# Editing a minibinder against UPF0237 protein ENN33_10635

Target, from Ignavibacteria (possibly one domain of the protein): MEKFPADDSTPASNELAEGRVIITSFGLNEPGIVAAITKSLSEAKCDIQDISQKLMEEFFTMIMIVDITNSPKDFKELQQELKEVAEKLNIKIYLQHEDVFRMMHRL

Starting binder, 66 residues: DEKEEIKKEIEILKRIAEIVKRKLEEILNSGGGRSDSPDWFFLLHLIIVLRYIQREIKELEEELNQ

Modelled complex:
Amino acid sequence: MEKFPADDSTPASNELAEGRVIITSFGLNEPGIVAAITKSLSEAKCDIQDISQKLMEEFFTMIMIVDITNSPKDFKELQQELKEVAEKLNIKIYLQHEDVFRMMHRL
Amino acid sequence: DEKEEIKKEIEILKRIAEIVKRKLEEILNSGGGRSDSPDWFFLLHLIIVLRYIQREIKELEEELNQ
Repeated sequence: MEKFPADDSTPASNELAEGRVIITSFGLNEPGIVAAITKSLSEAKCDIQDISQKLMEEFFTMIMIVDITNSPKDFKELQQELKEVAEKLNIKIYLQHEDVFRMMHRL
Repeated sequence: DEKEEIKKEIEILKRIAEIVKRKLEEILNSGGGRSDSPDWFFLLHLIIVLRYIQREIKELEEELNQ
């Protein structure tokens, strides 16, 4: 059971209402973490729309709102690429569709 | 070895969670975050991070216990 079905039956197509994701990252702070993440997103033609970042003692925490509509890579490809970035930097990075987040929280 | 690595990861995550929880309580208790400057995005930031940390710790602890 590597994946719990957190999504209510993953959408079968790229026709989500908005192509926006929330990227969450945290771990031990090192120079260049933001640069590595934003470089990966820029190369995938993603548009970073908002960032909230905080250094707390030796730790780094951040969320980003990113538009992936024009990316030639789909959500799962981006997820895998950022997982590789996370492993190289020894931090955690998670991706979540913004509309799935809004449905779960019922704003 | 793998168990040692899992234990180290849990320790780091617990330290991050504790700091994030303390910051959340600080904002909610001070009233300063309610003074009219909406810090919704920063509160959302802390809440989301804490949820992911707590889920990760739980999964790692289950893995450690087998």

The site lay mostly on the target's strands. It combined hydrophobic side chains (F26, M56, F59, I63) with polar ones (S52, T61, Y94) and charges such as D50, E58 and K92. The binder met it with two helices.

All structures and binding effects here were computed, and none was measured. Each variant was built on and compared with the best design so far, called the reference. Its edits were carried forward only where stated.

## Variant 1: K to R at position 8

Binder K8, in the first helix, had no steady contact with the target. Computed binding stayed about the same. Arginine found no partner either, and although binder K23 lost touch with target M56, keeping the same charge away from the interface seemed to matter little.

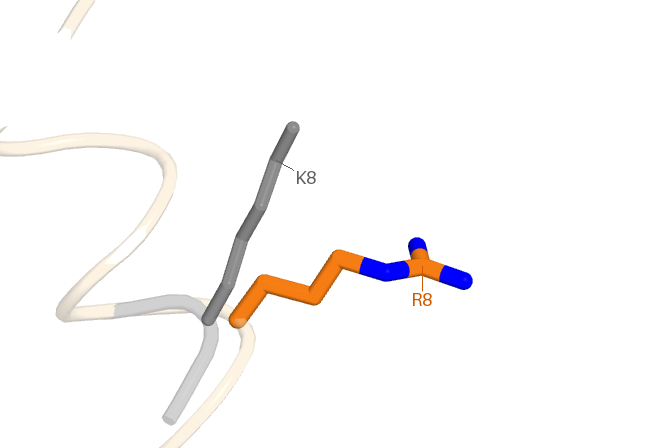
K to R at position 8, with no target residue near enough to draw; close-ups show the old side chain in gray, the new in orange and target residues in blue. Here and below, any dashes link polar atoms that lie close in one sampled model; the description keeps to bonds found in a majority of the models.

## Variant 2: I to V at position 19, V to I at position 49

Binder I19 rested on target M56, E57 and F59, while V49, in the second helix, lay against target F26 and T61. The pair underperformed in silico. The shorter V19 lost target F59, and the longer I49 added target T24. Lost hydrophobic cover or new crowding could each have been responsible.

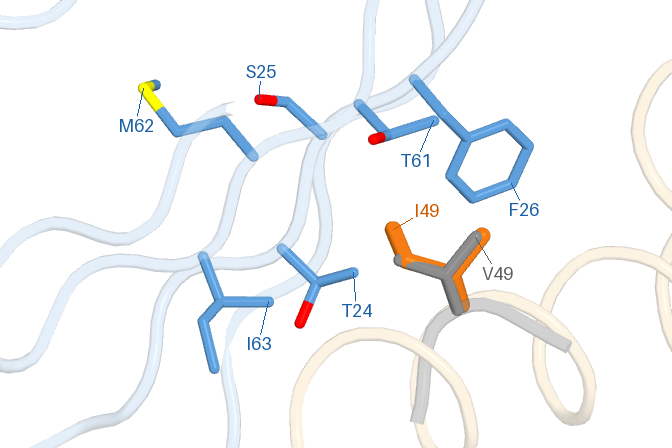
V to I at position 49, among target T24, F26, T61 and I63.

## Variant 3: I to R at position 16, R to L at position 51

Binder I16 sat against target G27 and F59, and R51 had no lasting partner. The predicted effect was strongly negative. R16 kept the same neighbours and L51 only grazed target M104, but binder E9 and R15 lost their salt bridges and L13 left target F26. A charge on this hydrophobic patch may have displaced the first helix, though neither edit was tested alone.

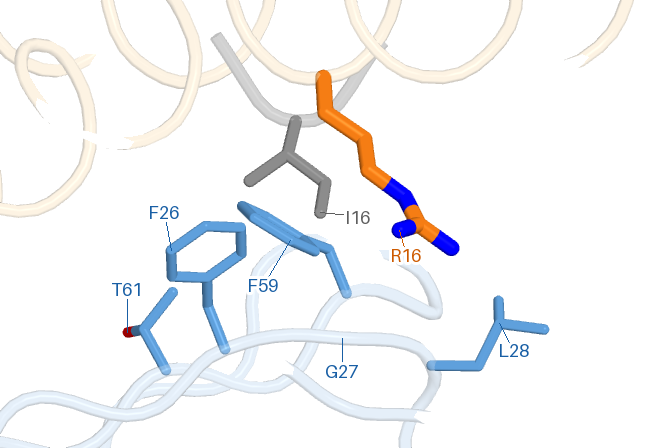
I to R at position 16, near target F26, G27 and F59.

## Variant 4: F to A at position 42, H to M at position 45

Binder F42 covered target K54 and M56. Binder H45 hydrogen-bonded to target S52, including its backbone, and to T61. Computed binding fell sharply, and the binder could not be placed reliably. Alanine removed an aromatic surface and methionine could not replace histidine's hydrogen bonds, so either loss might have contributed.

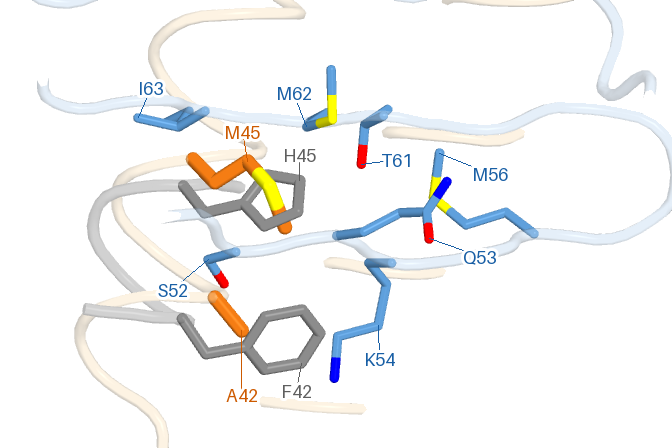
F to A at position 42 and H to M at position 45, near target S52, K54, M56 and T61.

## Variant 5: E to Y at position 9, V to T at position 49

Binder E9 formed a salt bridge with target K92, and V49 touched target F26 and T61. This variant was far inferior by the score, with no trustworthy model of the complex. Removing the charge pair and putting a hydroxyl beside a phenyl ring were both plausible costs.

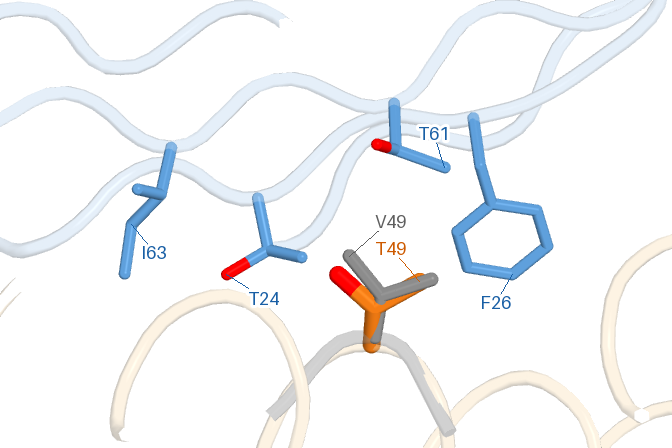
V to T at position 49, beside target T24, F26, T61 and I63.

## Variant 6: R to Q at position 15

Binder R15 paired with target E58 and leaned on target F59. On its own, this edit underperformed badly in silico and left the binder's placement uncertain. Glutamine is shorter and neutral, which suggested that a long, positive side chain mattered beside this acidic loop.

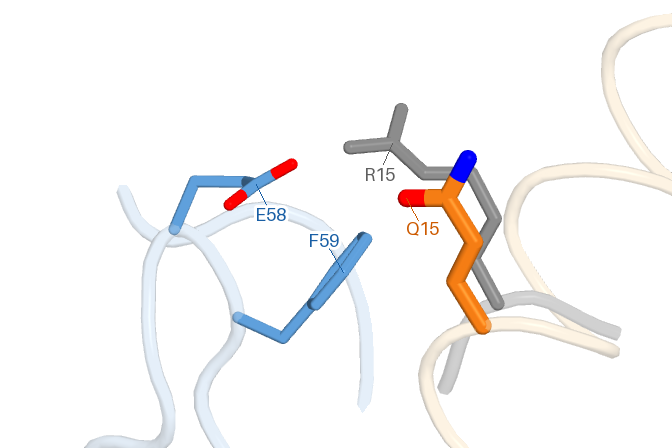
R to Q at position 15, next to target E58 and F59.

## Variant 7: I to M at position 53

Binder I53, in the second helix, touched target F26. The predicted effect was negative. Methionine still reached that ring but gained no partner, and binder K23 lost target M56. The longer side chain may have been harder to accommodate, although the contacts did not settle the cause.

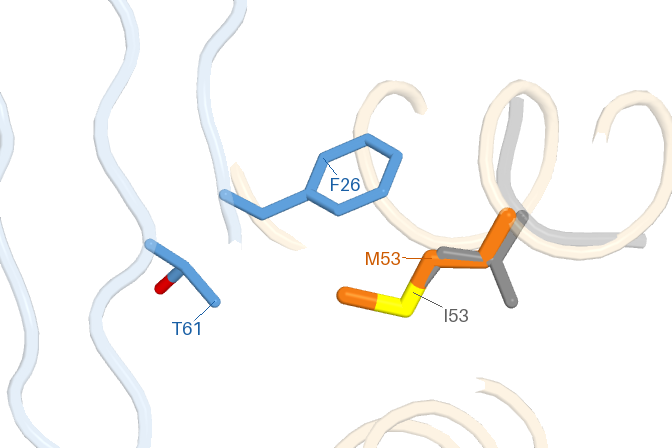
I to M at position 53, near target F26 and T61.

## Variant 8: Y to F at position 52

Binder Y52 lay across target T24, F26 and Y94. Computed binding went up, and this variant became the reference. F52 kept those contacts and added target Q96, while binder R15 gained a salt bridge to target E57. The tyrosine hydroxyl had shown no hydrogen bond to the target, so removing it perhaps let the ring settle without burying an unsatisfied polar group.

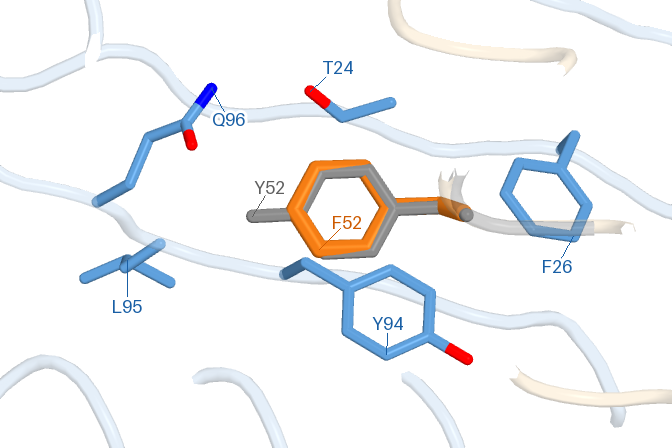
Y to F at position 52, among target T24, F26, Y94 and Q96.

## Variant 9: V to Y at position 49

Binder V49 occupied the space by target F26 and T61. Tyrosine was much inferior by the score, and no dependable binding arrangement emerged. Its ring was probably too bulky for a spot where the helix ran close to the target's strands.

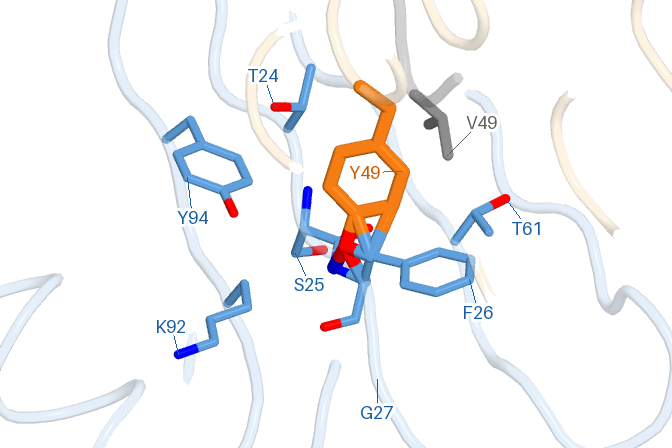
V to Y at position 49, with target T24, F26, T61 and Y94.

## Variant 10: L to P at position 13, I to V at position 48

Binder L13 touched target F26, and in this reference I48 contacted target I22, T24, I63, F101 and M104. The predicted effect was large and negative. P13 hardly reached the F26 ring, V48 kept only target T24 and I63, and other contacts shifted along both helices. Proline likely distorted the first helix, while valine may have underfilled a hydrophobic patch; their effects could not be separated.

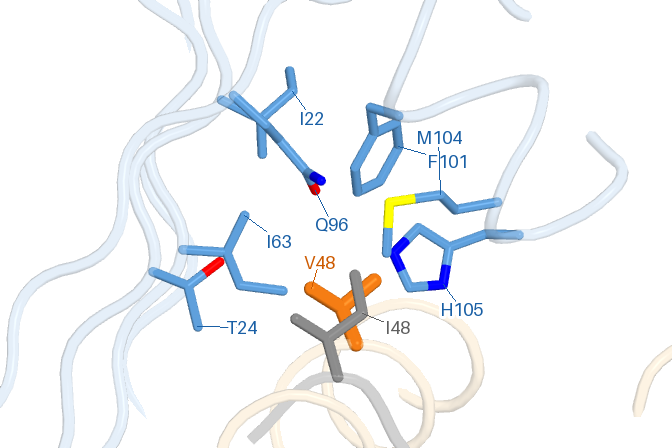
I to V at position 48, among target I22, T24, I63, F101 and M104.

## Variant 11: L to Y at position 46

Binder L46 rested on target M56 in the reference. Computed binding dropped steeply. Y46 touched target K54 instead, binder K23 and F42 also lost M56, and binder H45 lost its hydrogen bond to the target S52 backbone. The large ring apparently disturbed its neighbours' fit.

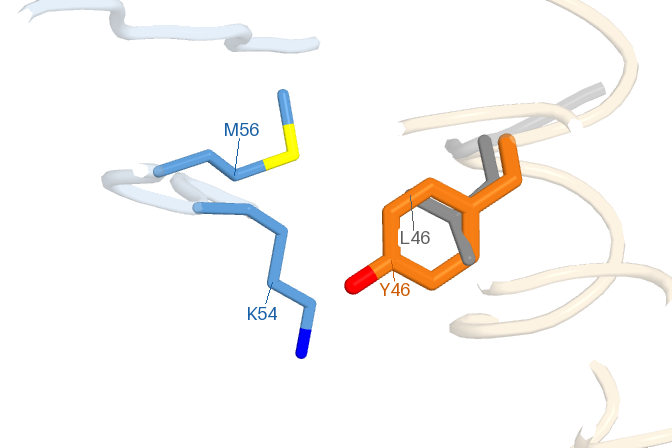
L to Y at position 46, beside target K54 and M56.

## Variant 12: E to R at position 56

Binder E56 made a salt bridge with target K92 and a hydrogen bond with target Y94. The variant underperformed by a wide margin in silico, and its position on the target was unresolved. Reversing the charge presumably turned attraction to the lysine into repulsion and removed an acceptor for the tyrosine hydroxyl.

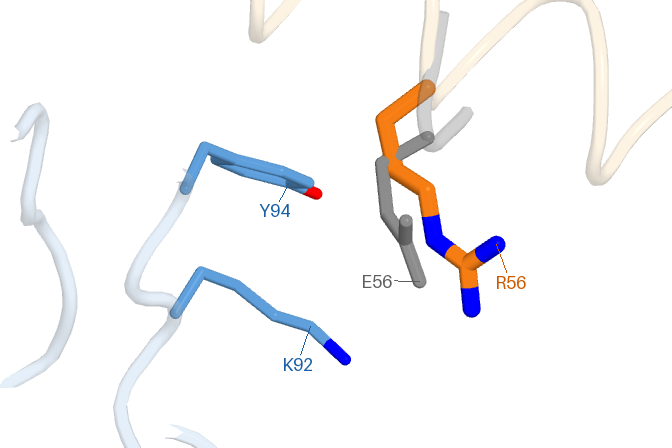
E to R at position 56, facing target K92 and Y94.

## Variant 13: H to F at position 45

Binder H45 hydrogen-bonded to target S52 and T61 while touching target Q53 and I63. Phenylalanine proved far inferior by the score and gave no credible docked structure. It kept a ring but lacked the polar nitrogens, so this single edit suggested that hydrogen bonding, and perhaps histidine's smaller size, mattered here.

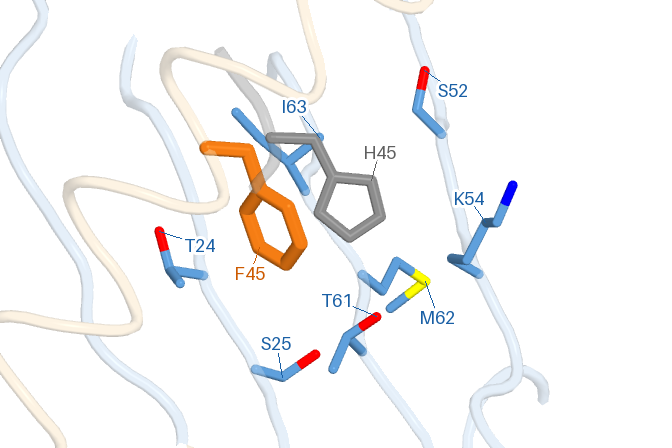
H to F at position 45, near target S52, T61 and I63.

## Variant 14: L to V at position 44, F to R at position 52

Binder L44 touched target F101 and H105, and F52 covered target T24, F26, Y94 and Q96. Together the edits sent computed binding far down. V44 reached only target M104, R52 lost target Q96, and binder F41 came away from target D50, I63 and I65. A charge among aromatic rings and a shorter side chain at 44 could both have loosened the second helix.

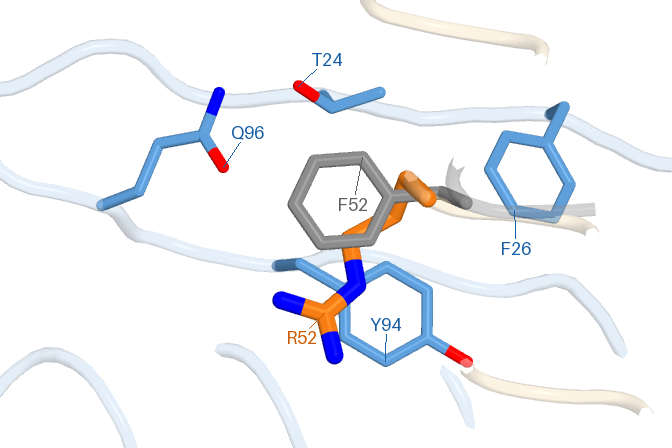
F to R at position 52, against target T24, F26, Y94 and Q96.

## Variant 15: F to L at position 41, H to Q at position 45

Binder F41 spanned target D50, I51, S52, I63 and I65, and H45 supplied the hydrogen bonds to target S52 and T61. The predicted effect was negative. Q45 kept bonds to both partners and added one to the T61 backbone, but L41 retained only target S52. The lost aromatic coverage was a likely cost, though glutamine may have shared the blame.

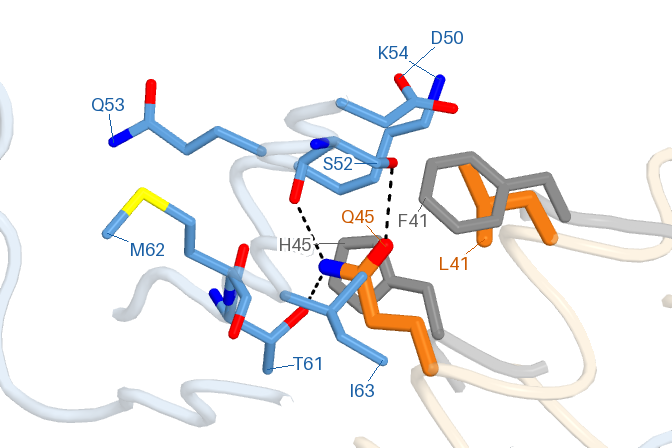
F to L at position 41 and H to Q at position 45, near target D50, S52, T61 and I63.

## Variant 16: I to A at position 53

Binder I53 had target F26 as its sole partner. Alanine outperformed it in silico and was carried into the reference. A53 still touched the ring, binder I16 now reached it too, and binder E9 pressed against target K92, although F42 lost target M56. Given the methionine result, a small, helix-favoring residue seemed to let the helices settle better around target F26.

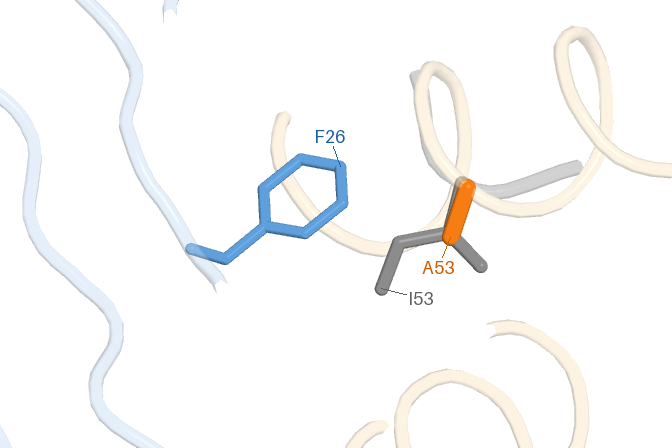
I to A at position 53, next to target F26.

## Variant 17: K to R at position 23

Binder K23, in the first helix, lay against target M56. The predicted effect was essentially neutral, so lysine stayed. R23 preserved the contact but brought its charge near target K54, which is also positive, and so had no evident advantage.

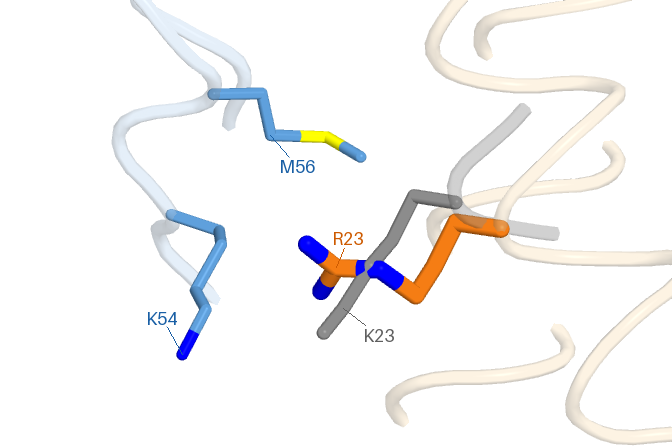
K to R at position 23, near target K54 and M56.

## Variant 18: F to Y at position 42, H to Q at position 45

Binder F42 now touched only target K54, while H45 still bonded to target S52 and T61. This combination was inferior by the score. Y42 kept its contact and Q45 maintained the hydrogen bonding, but glutamine fitted less closely against target S52, Q53 and T61. Binder F41 also lost target I51, and L44 lost target I63. Histidine's shape may have counted too, although glutamine was never tested alone.

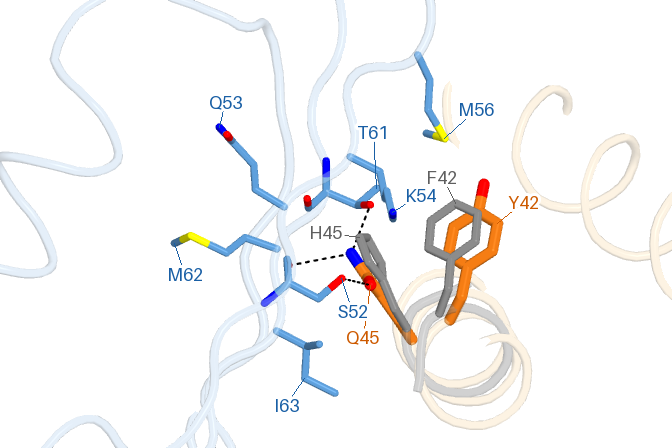
F to Y at position 42 and H to Q at position 45, near target S52, Q53, K54 and T61.

## Variant 19: P to R at position 38, I to L at position 48

Binder P38, early in the second helix, made no steady target contact, and I48 touched only target T24 in this reference. Computed binding rose, and both edits were kept. R38 formed a salt bridge with target D50 and a hydrogen bond to the target I51 backbone. L48 traded target T24 for the hydrophobic I22, I63 and F101. The new polar anchor, the better hydrophobic fit or both could have explained the gain.

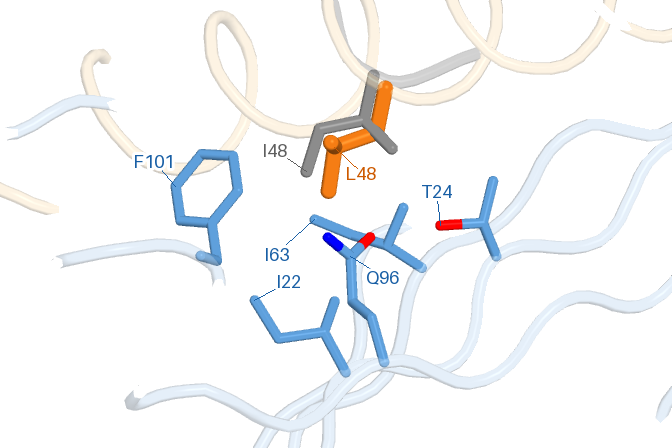
I to L at position 48, among target I22, T24, I63 and F101.

## The best design and what the target wanted

Variant 19 was the best design overall: DEKEEIKKEIEILKRIAEIVKRKLEEILNSGGGRSDSRDWFFLLHLILVLRFAQREIKELEEELNQ

It carried P to R at position 38, I to L at position 48, Y to F at position 52 and I to A at position 53. It was far superior to the start by the score, and its interface was modelled with confidence.

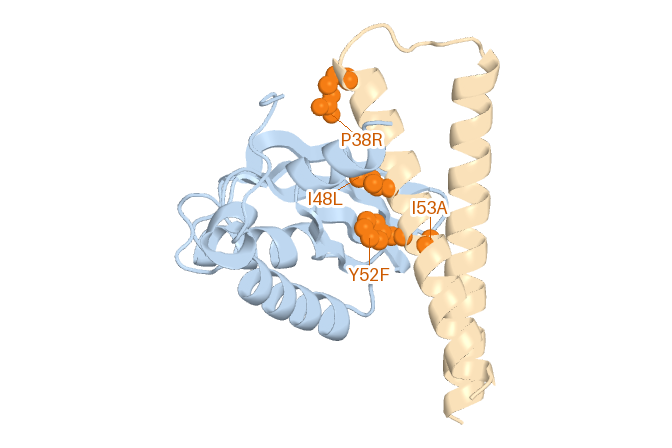
The final complex, with the target in pale blue, the binder in pale orange and side chains that differ from the start as orange spheres.

The predictions favored hydrophobic cover of target F26 and F59, with phenylalanine at binder position 52, a compact valine at 49 and alanine at 53. Binder L13, I16 and I19 completed that surface, and L46 suited target M56. Binder F41, L44 and L48 covered the patch around target I63 and F101, though the evidence for these and the first-helix hydrophobics came from paired edits.

Among polar contacts, the predictions favored histidine at binder position 45 for target S52 and T61, arginine at 15 for target E57 and E58, and glutamate at 56 for target K92 and Y94. Binder E9 near target K92 and R38 near target D50 fitted the same charge matching, without being tested alone.

The clearest things to avoid were tyrosine at binder positions 46 or 49, methionine at 53, a nonpolar ring at 45, and loss or reversal of the charges at 15 and 56. Paired edits also cautioned against arginine at 16 or 52 and proline within the first helix.